Side chain swaps in a nanobody designed against a Rieske domain protein

The starting design is a 120-residue nanobody (VHH) modelled against a Rieske domain-containing protein from Hymenobacteraceae, resting on a patch of loops and strands.

Target sequence: MLTGFVACDETTDNPIIPNVLVNEQINLTNIQYNALRRDNGYVYLKSGVKGIILLHKTGDTYAAFERNCPYRPFDDCAQVSMDPSGFFMSDSCCQSVFDLNGFVTGGPSPYPLKQYSTSLTGNLLYINN

Starting nanobody: QVQLQESGGGLVQAGGSLRLSCAASGSRISRNPNGWYRQAPGKQRELVAAINYDGQTNYANSVKGRFTISRDNAANTVYLQMNSLKPEDTAVYYCNVVKLSPGERIKEYWGQGTQVTVSS

Modelled complex:
């Protein structure tokens, strides 16, 4: 049990978003991930349902957000991107807005962004369901 | 309902400085992200600098170390101090405020723009 409870552990899942396998290993020394060297730096990954926003928080802390927007997630345009300001993520189709912790701060989304687990060992960052 | 008025643009020699101002009315800007964007002829509008509600800032790589965004909450005004200007900084500069409200569509407000021309 990841959190020690069976039914309550599932409340953090977004049941609307399809549950696809995510099992990524990111070598942070690779130049394609150079943006992750700075706090609040990010990259897009092709994994997940409609992609992943991989965000460097602070220190050795990372967050991996599913890009499939929880508002009408089966619409082709239901894809979340980082705003150019770097301060929030949004889906320009439905205009839902999420803070850098994935919580709704604007627009119609009923749920926060789905988030994948991350763990860092040396220079290898692992991202999993 | 938010109105934004830019000022401070003009013609300046390379290496010079300008300070842009964006005065806002109709709503307080300090509770929302504010930004400066620019658009050169034939190019897409791009972020220059942004300041969040908590004072955190972000800069485009091309201006980092040369430009500084700041905000005066009492004056409801956001500023862009531009130092060490280069000809490639020539563009129309736009002020932006993004109003975020739970359950509502986001609202983006833009000023009319102020021209900055940097001569070599």
């Amino acid at each position: 049990m990841l959190t020690g409870f069976v039914a309550c552990d599932e409340t953090t899942d977004n049941p609307i978003i399809p549950n696809v396998l995510v099992n990524e290993q990111i070598n942070l020394t690779n130049i394609q991930y150079n943006a992750l060297r700075r706090d609040n730096g990010y990259v897009y990954l092709k994994s997940g349902v409609k992609g992943i926003i991989l965000l460097h928080k602070t220190g050795d802390t990372y967050a991996a957000f599913e890009r499939n927007c929880p508002y009408r997630p089966f619409d082709d345009c239901a894809q979340v991107s980082m705003d150019p300001s770097g301060f929030f993520m949004s889906d320009s189709c439905c205009q839902s807005v999420f803070d850098l912790n994935g919580f709704v701060t604007g627009g119609p989304s009923p749920y926060p962004l789905k988030q994948y687990s991350t763990s860092l060992t040396g220079n290898l960052l692992y991202i999993n369901n | 309902q938010v109105q934004l008025q830019e000022s401070g643009g003009g013609l300046v020699q390379a290496g010079g400085s300008l300070r842009l101002s964006c005065a806002a009315s109709g709503s307080r800007i300090s509770r929302n992200p504010n930004g400066w964007y620019r658009q050169a002829p034939g190019k897409q509008r791009e972020l220059v600098a942004a300041i969040n509600y908590d004072g955190q800032t972000n800069y485009a790589n091309s201006v980092k170390g040369r430009f500084t965004i700041s905000r005066d909450n009492a004056a409801n005004t956001v500023y862009l101090q531009m130092n060490s200007l280069k000809p490639e900084d020539t563009a129309v500069y736009y002020c932006n405020v993004v109003k975020l409200s739970p359950g509502e569509r986001i609202k983006e407000y833009w000023g009319q723009g102020t021209q900055v021309t940097v001569s070599s």

Every structure and binding outcome here comes from computational prediction, not from measurement. Residues are numbered sequentially along each chain, without an antibody numbering scheme.

The binder's CDR2 gathers around the target's F87, with framework residue L47 lying against the target's P84 and S85. The binder's P33 in CDR1 and V98 in CDR3 meet the target's F88, and the rest of CDR3 runs past the target's Q95, V97 and G107. Each variant is built on the running best and compared with it, beginning with this design.

The first variant swaps A to M at position 50 and L to D at position 100, and is predicted to bind far worse. The binder's A50 sits against the target's S85 and F87, and its L100 against the target's V97. The variant cannot be placed with confidence, so its contacts are unknown. Methionine may crowd a small space and aspartate may put a charge on a greasy surface, but the two effects cannot be separated.

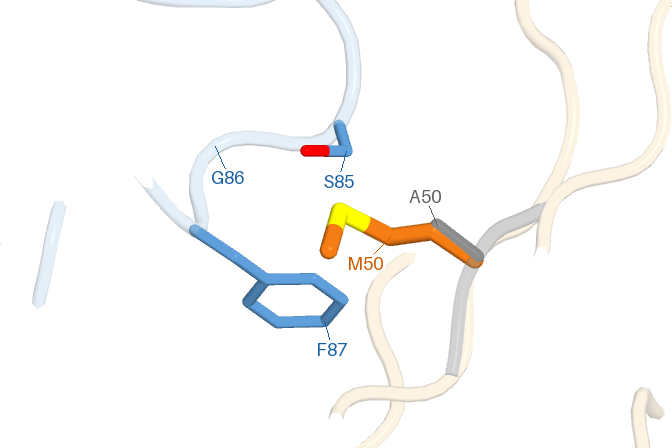
A to M at position 50, laid onto the earlier pose beside the target's S85, G86 and F87, with the old side chain gray, the new one orange and target residues blue. Dashes in these pictures mark polar contacts in a single prediction; some don't hold up in repeat predictions, and the text doesn't count them.

Swapping S to R at position 101 is predicted to be tolerated. Serine and arginine alike only graze the target's T105, G106 and G107, which suggests that this CDR3 side chain has room but little to do. The starting design remains the running best.

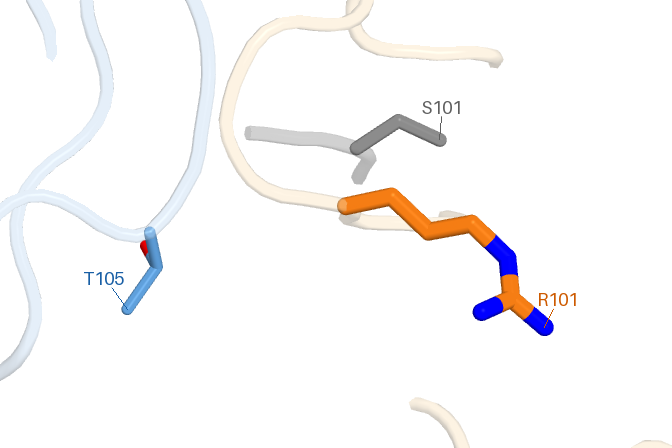
S to R at position 101, near the target's T105.

With P to R at position 102, predicted binding is about the same. The proline skims the target's T105 and G106, whereas arginine hydrogen bonds to the backbone of the target's V104, and the binder's I106 picks up the target's Q95. These additions bring no clear gain, and the swap is not kept.

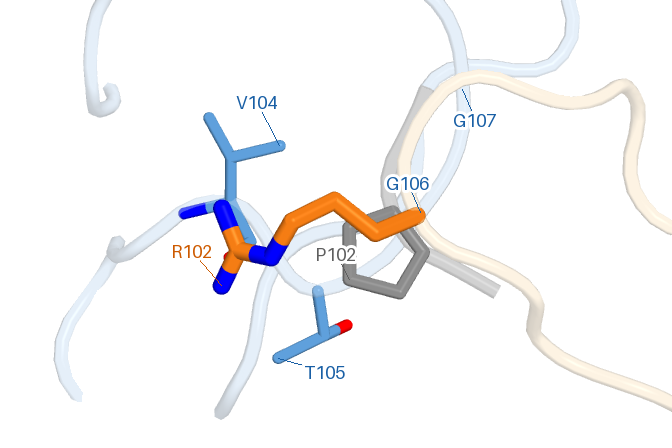
P to R at position 102, with the target's V104 through G107.

V to H at position 98 is predicted to be damaging. The valine makes a nonpolar contact with the target's F88, while the histidine variant has no reliable pose. A larger, more polar ring probably fits poorly against that phenylalanine.

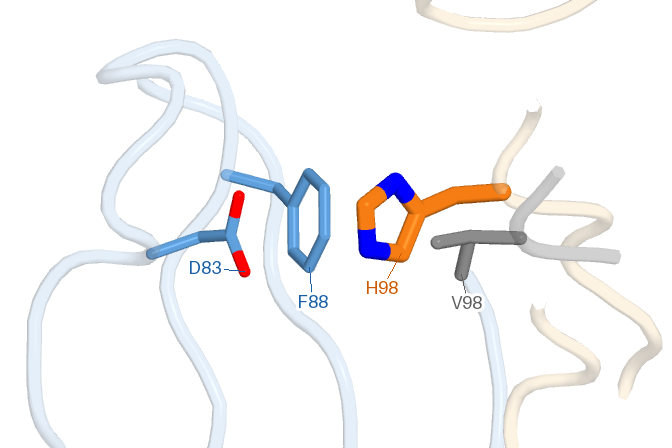
V to H at position 98, with the target's D83 and F88.

The next variant, I to M at position 51, is predicted to bind worse. The isoleucine hardly reaches the target's F87, and the variant's placement is uncertain, so contacts do not explain the loss. This residue usually points into a nanobody's core, and changing it might disturb the support for CDR2.

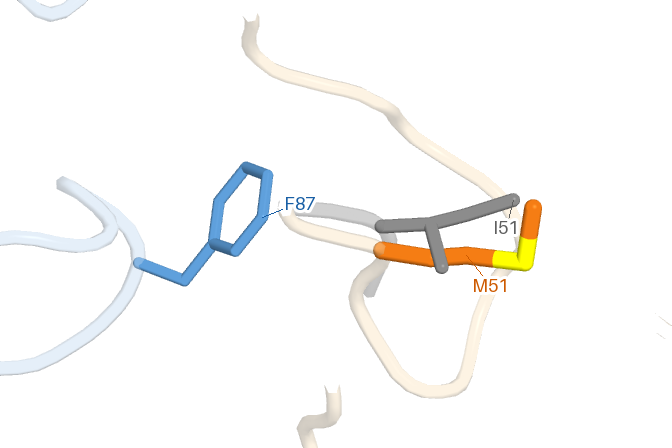
I to M at position 51, near the target's F87.

N to L at position 58 is predicted to be very damaging. The binder's asparagine hydrogen bonds to the backbone of the target's S85 while lying against F87. With leucine, no dependable pose emerges. Leucine is similar in size but its side chain cannot hydrogen bond, so that polar link is the likely loss.

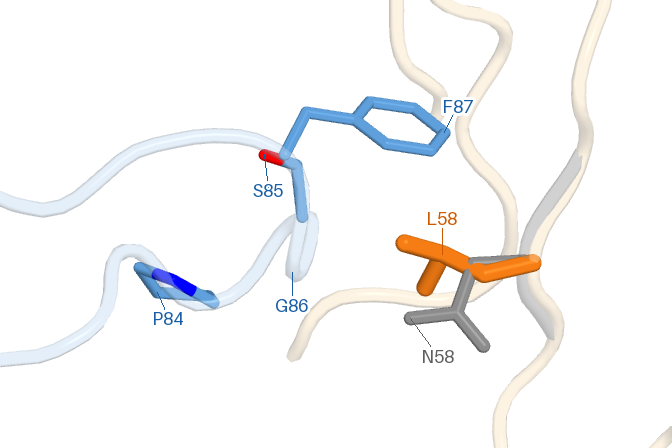
N to L at position 58, laid onto the earlier pose beside the target's P84 through F87.

Combining T to V at position 57, S to H at position 101 and I to N at position 106 gives a variant predicted to bind worse. The binder's T57 and S101 touch the target only lightly, but its I106 rests on the target's V97. Making that contact polar is a plausible cause, though the pose is uncertain and no swap is isolated.

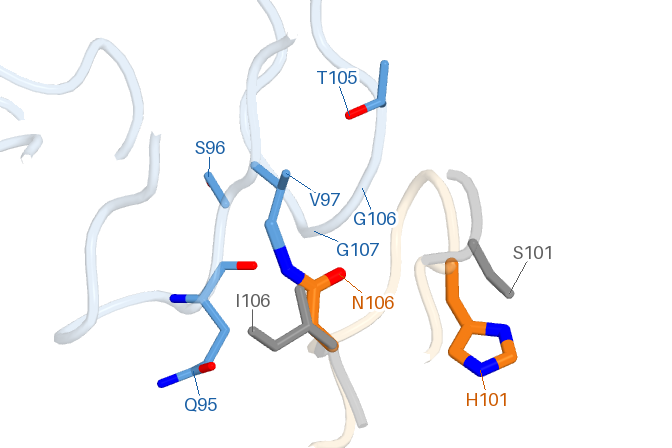
I to N at position 106 and S to H at position 101, with the target's Q95 through V97 and T105 through G107.

L to I at position 100 is predicted to be advantageous. Leucine meets the target's V97, and isoleucine keeps that contact while also reaching the target's F88 and T105. The two side chains have the same size and similar greasiness, so the gain seems to come from shape, with isoleucine branching closer to the backbone. This variant becomes the running best.

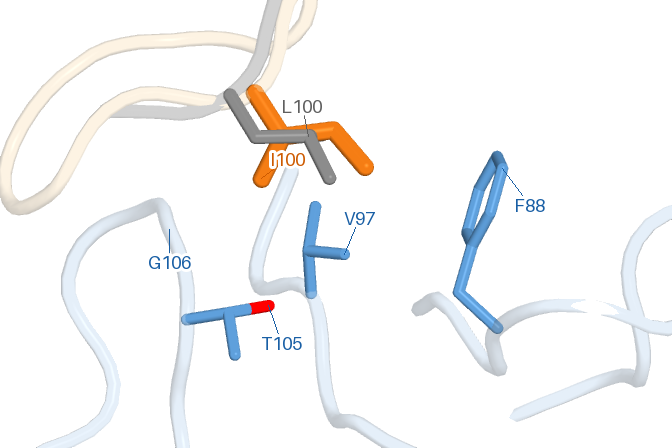
L to I at position 100, with the target's F88, V97, T105 and G106.

A variant with N to L at position 58 and E to N at position 104 is predicted to bind far worse. In the running best, the binder's N58 bonds to the target's S85 backbone, and its E104 pairs backbone to backbone with the target's G107. The variant has no trustworthy pose. Since leucine at 58 is very damaging alone, this says little about position 104.

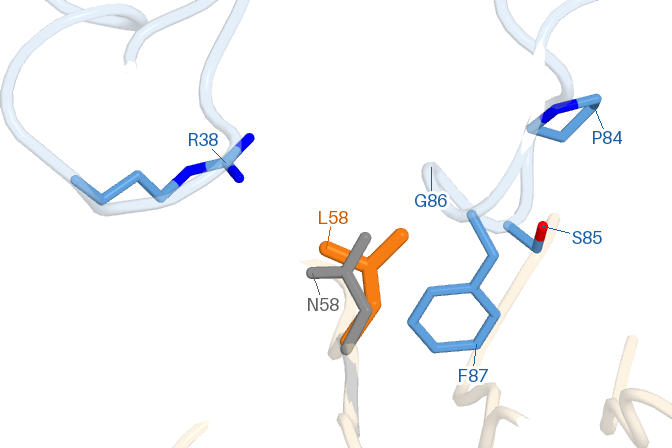
N to L at position 58, laid onto the earlier pose with the target's R38 and P84 through F87.

P to L at position 102 is predicted to be tolerated. Leucine settles against the target's V104 and T105, where proline makes only slight contact. The binder's S101 and G103 also gain backbone hydrogen bonds with the target's G107, and its N61 bonds to the target's R38. As with arginine here, extra contacts do not translate into better predicted binding, and the running best is unchanged.

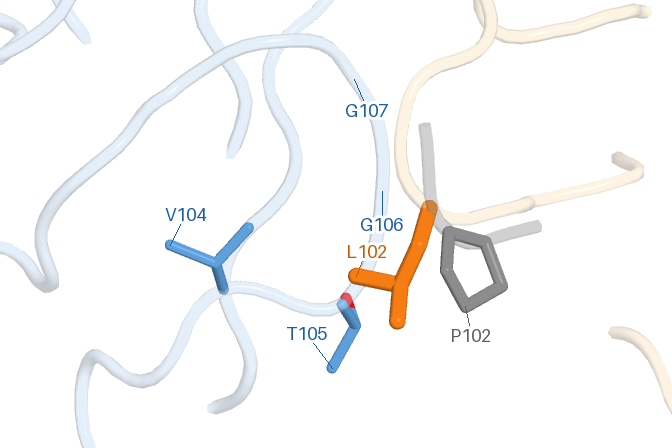
P to L at position 102, with the target's V104 through G107.

Swapping I back to L at position 100, together with R to E at position 105, is predicted to be highly damaging. The reversal gives up the isoleucine that reaches the target's F88, V97 and T105, and glutamate reverses the charge of a side chain lying along the target's Q95. Both may contribute, but without a credible pose the role of the charge remains a guess.

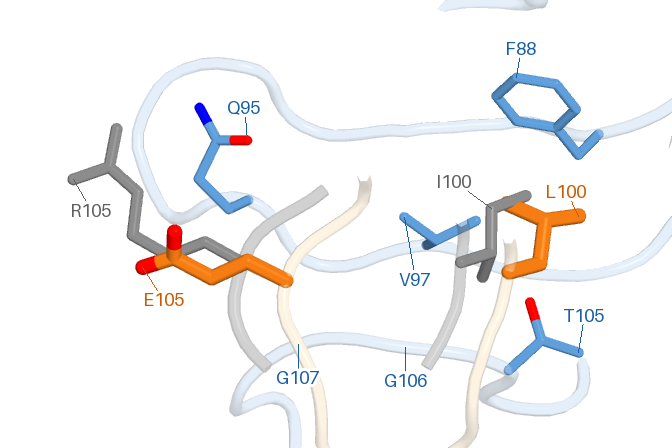
I to L at position 100 and R to E at position 105, with the target's F88, Q95, V97 and T105 through G107.

The variant with A to G at position 50, T to S at position 57 and S to N at position 101 is predicted to bind much worse. Positions 57 and 101 stay at the fringe of the interface. Glycine at 50, however, loses alanine's contact with the target's S85 and only brushes F87. Removing the methyl group may leave a gap or loosen the strand, although the other swaps could share the blame.

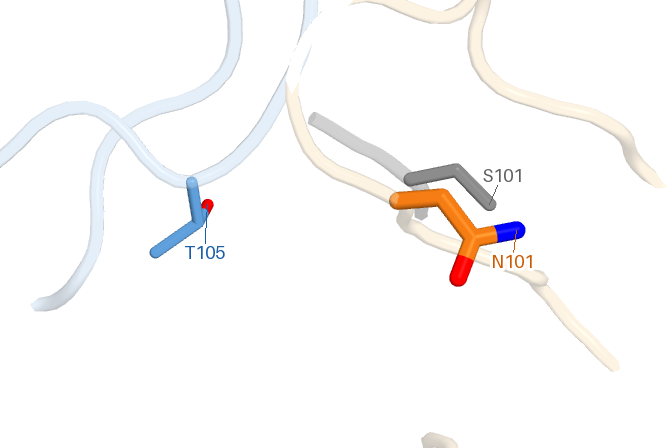
S to N at position 101, near the target's T105.

I to F at position 100 with G to Y at position 103 is predicted to be damaging. Phenylalanine keeps the target's F88 and V97 but loses T105, and the binder's I106 loses its contact with F88. Backbone hydrogen bonds from the binder's Y103 and S101 to the target's G107 do not make up the difference. The ring at 100 may be too bulky, or the loop may miss its flexible glycine.

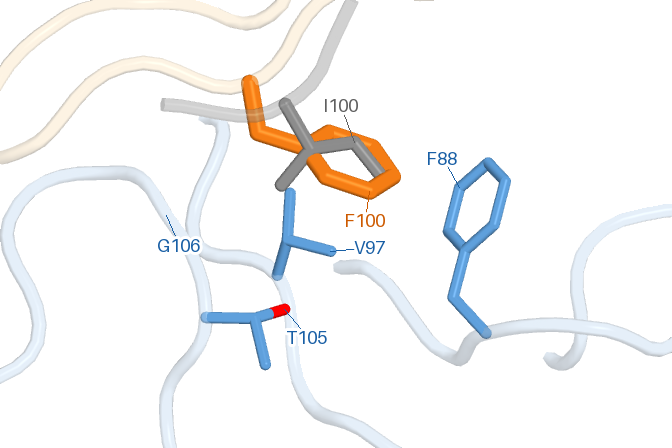
I to F at position 100, with the target's F88, V97, T105 and G106.

Pairing N to D at position 58 with I to V at position 106 is predicted to make binding far worse. Aspartate resembles asparagine in shape but lacks the amide that can donate a hydrogen bond to the target's S85 backbone. Valine shortens a side chain that by now touches the target's F88, Q95 and V97. Either could matter, and the variant's pose is too uncertain to say.

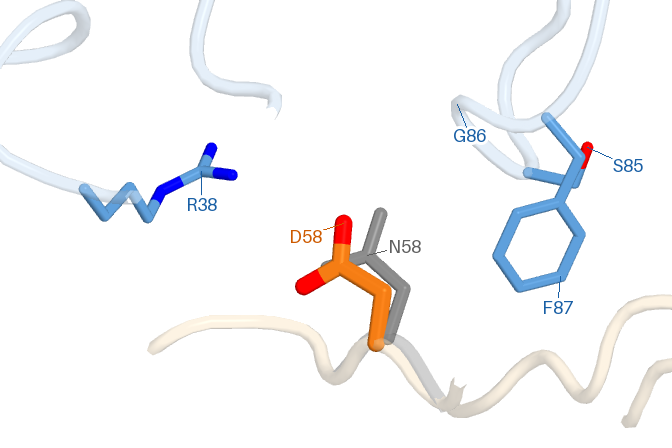
N to D at position 58, with the target's R38 and S85 through F87.

N to I at position 52 plus N to H at position 58 is predicted to be severely damaging. Both asparagines lie against the target's F87, and the variant cannot be positioned reliably. Histidine can hydrogen bond, but perhaps not with the geometry that the target's S85 backbone requires. The effect of the swap at 52 cannot be read separately.

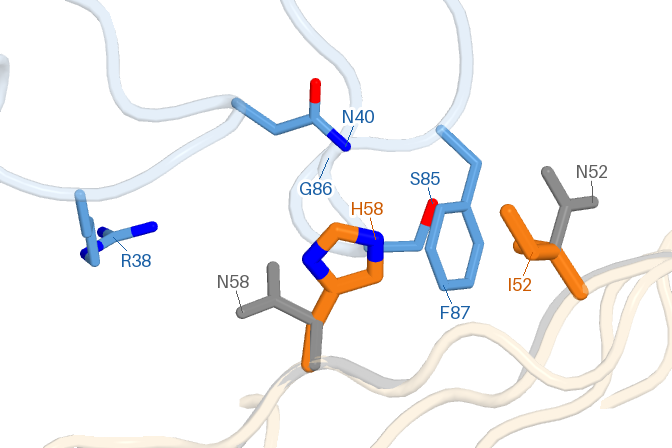
N to H at position 58 and N to I at position 52, with the target's R38, N40 and S85 through F87.

A variant carrying Q to D at position 56, S to R at position 101 and I to L at position 106 is predicted to bind better. Aspartate keeps glutamine's contact with the target's F87, and arginine stays peripheral, as it does when tried alone. Leucine retains the target's F88, Q95 and V97 and adds a backbone-to-backbone hydrogen bond with Q95, while the binder's R105 regains a bond to the target's C94 backbone that the starting design has. This hints at a better seated CDR3, though credit belongs to the set. All three swaps enter the running best.

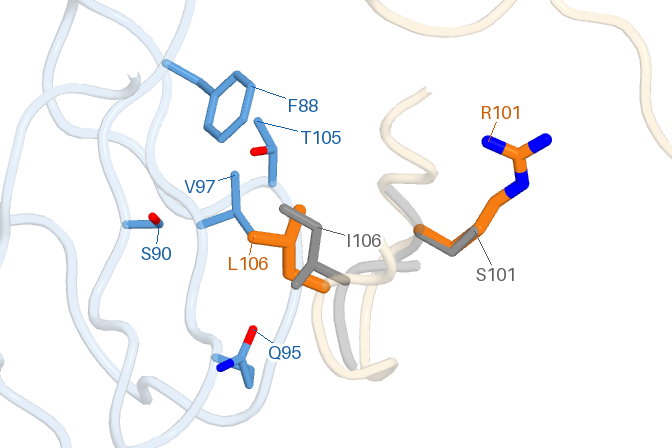
I to L at position 106 and S to R at position 101, with the target's F88, S90, Q95, V97 and T105.

P to I at position 33 together with E to Y at position 108 is predicted to be advantageous. Proline touches the target's F88, whereas isoleucine reaches both F87 and F88. Glutamate sits close to the target's D83, a like charge, and tyrosine replaces that likely repulsion with a hydrogen bond to D83. The gain comes even though the binder's D56 leaves F87 and its R105 loses the C94 bond. Both swaps make chemical sense, neither is tested alone, and both are kept.

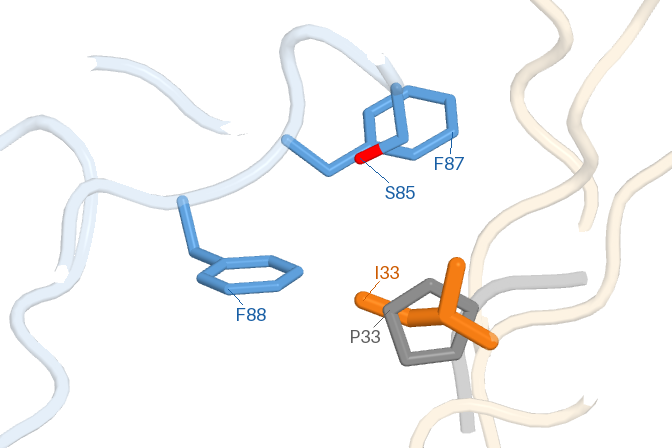
P to I at position 33, with the target's S85, F87 and F88.

That variant is the best overall, with a confidently modelled interface, and it is predicted to bind far better than the start. It carries the new residues I33, D56, I100, R101, L106 and Y108.

Final nanobody: QVQLQESGGGLVQAGGSLRLSCAASGSRISRNINGWYRQAPGKQRELVAAINYDGDTNYANSVKGRFTISRDNAANTVYLQMNSLKPEDTAVYYCNVVKIRPGERLKYYWGQGTQVTVSS

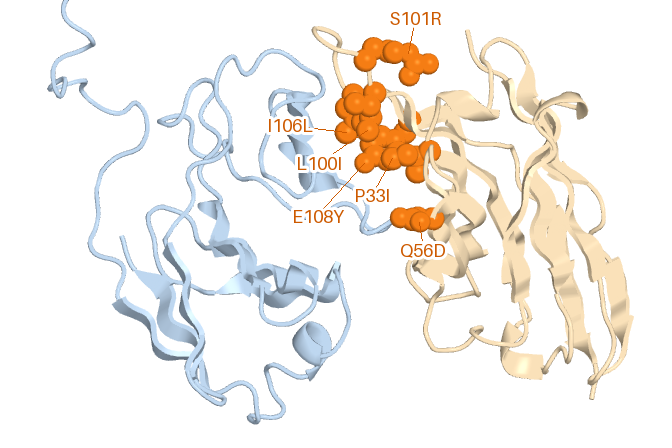
The final complex, with the target pale blue, the binder pale orange and the side chains that differ from the start as orange spheres.

For this target, the predictions favor well-fitted aliphatic side chains over the patch formed by its F87, F88 and V97. On the binder, that means I33 spanning both phenylalanines, V98 against F88, and I100 and L106 sharing F88 and V97. Shape appears to count as much as greasiness, since isoleucine outdoes leucine at 100. Variants that put polar or charged residues at 98, 100 or 106 all fare worse.

Along the target's loop from D83 to F87, the predictions favor keeping the binder's small A50, its N52 and especially its N58, whose amide bonds to the S85 backbone. Every variant that replaces A50 or N58 is predicted to bind far worse, though only leucine at 58 is tested alone. The binder's I51 is also best left in place. Opposite the target's D83, a neutral hydrogen bonding partner such as Y108 looks preferable to an acid.

The final model also keeps the binder's Y37 and L47 against the target's P84 and S85, its R105 along Q95, and its E104 backbone paired with G107. The binder's K64 lies near the target's R38, a like-charge pairing that remains untested. Binder positions 101 and 102 accept quite different side chains with little predicted effect, so the predictions favor refining the fit around the target's phenylalanines and V97 over adding contacts at that edge.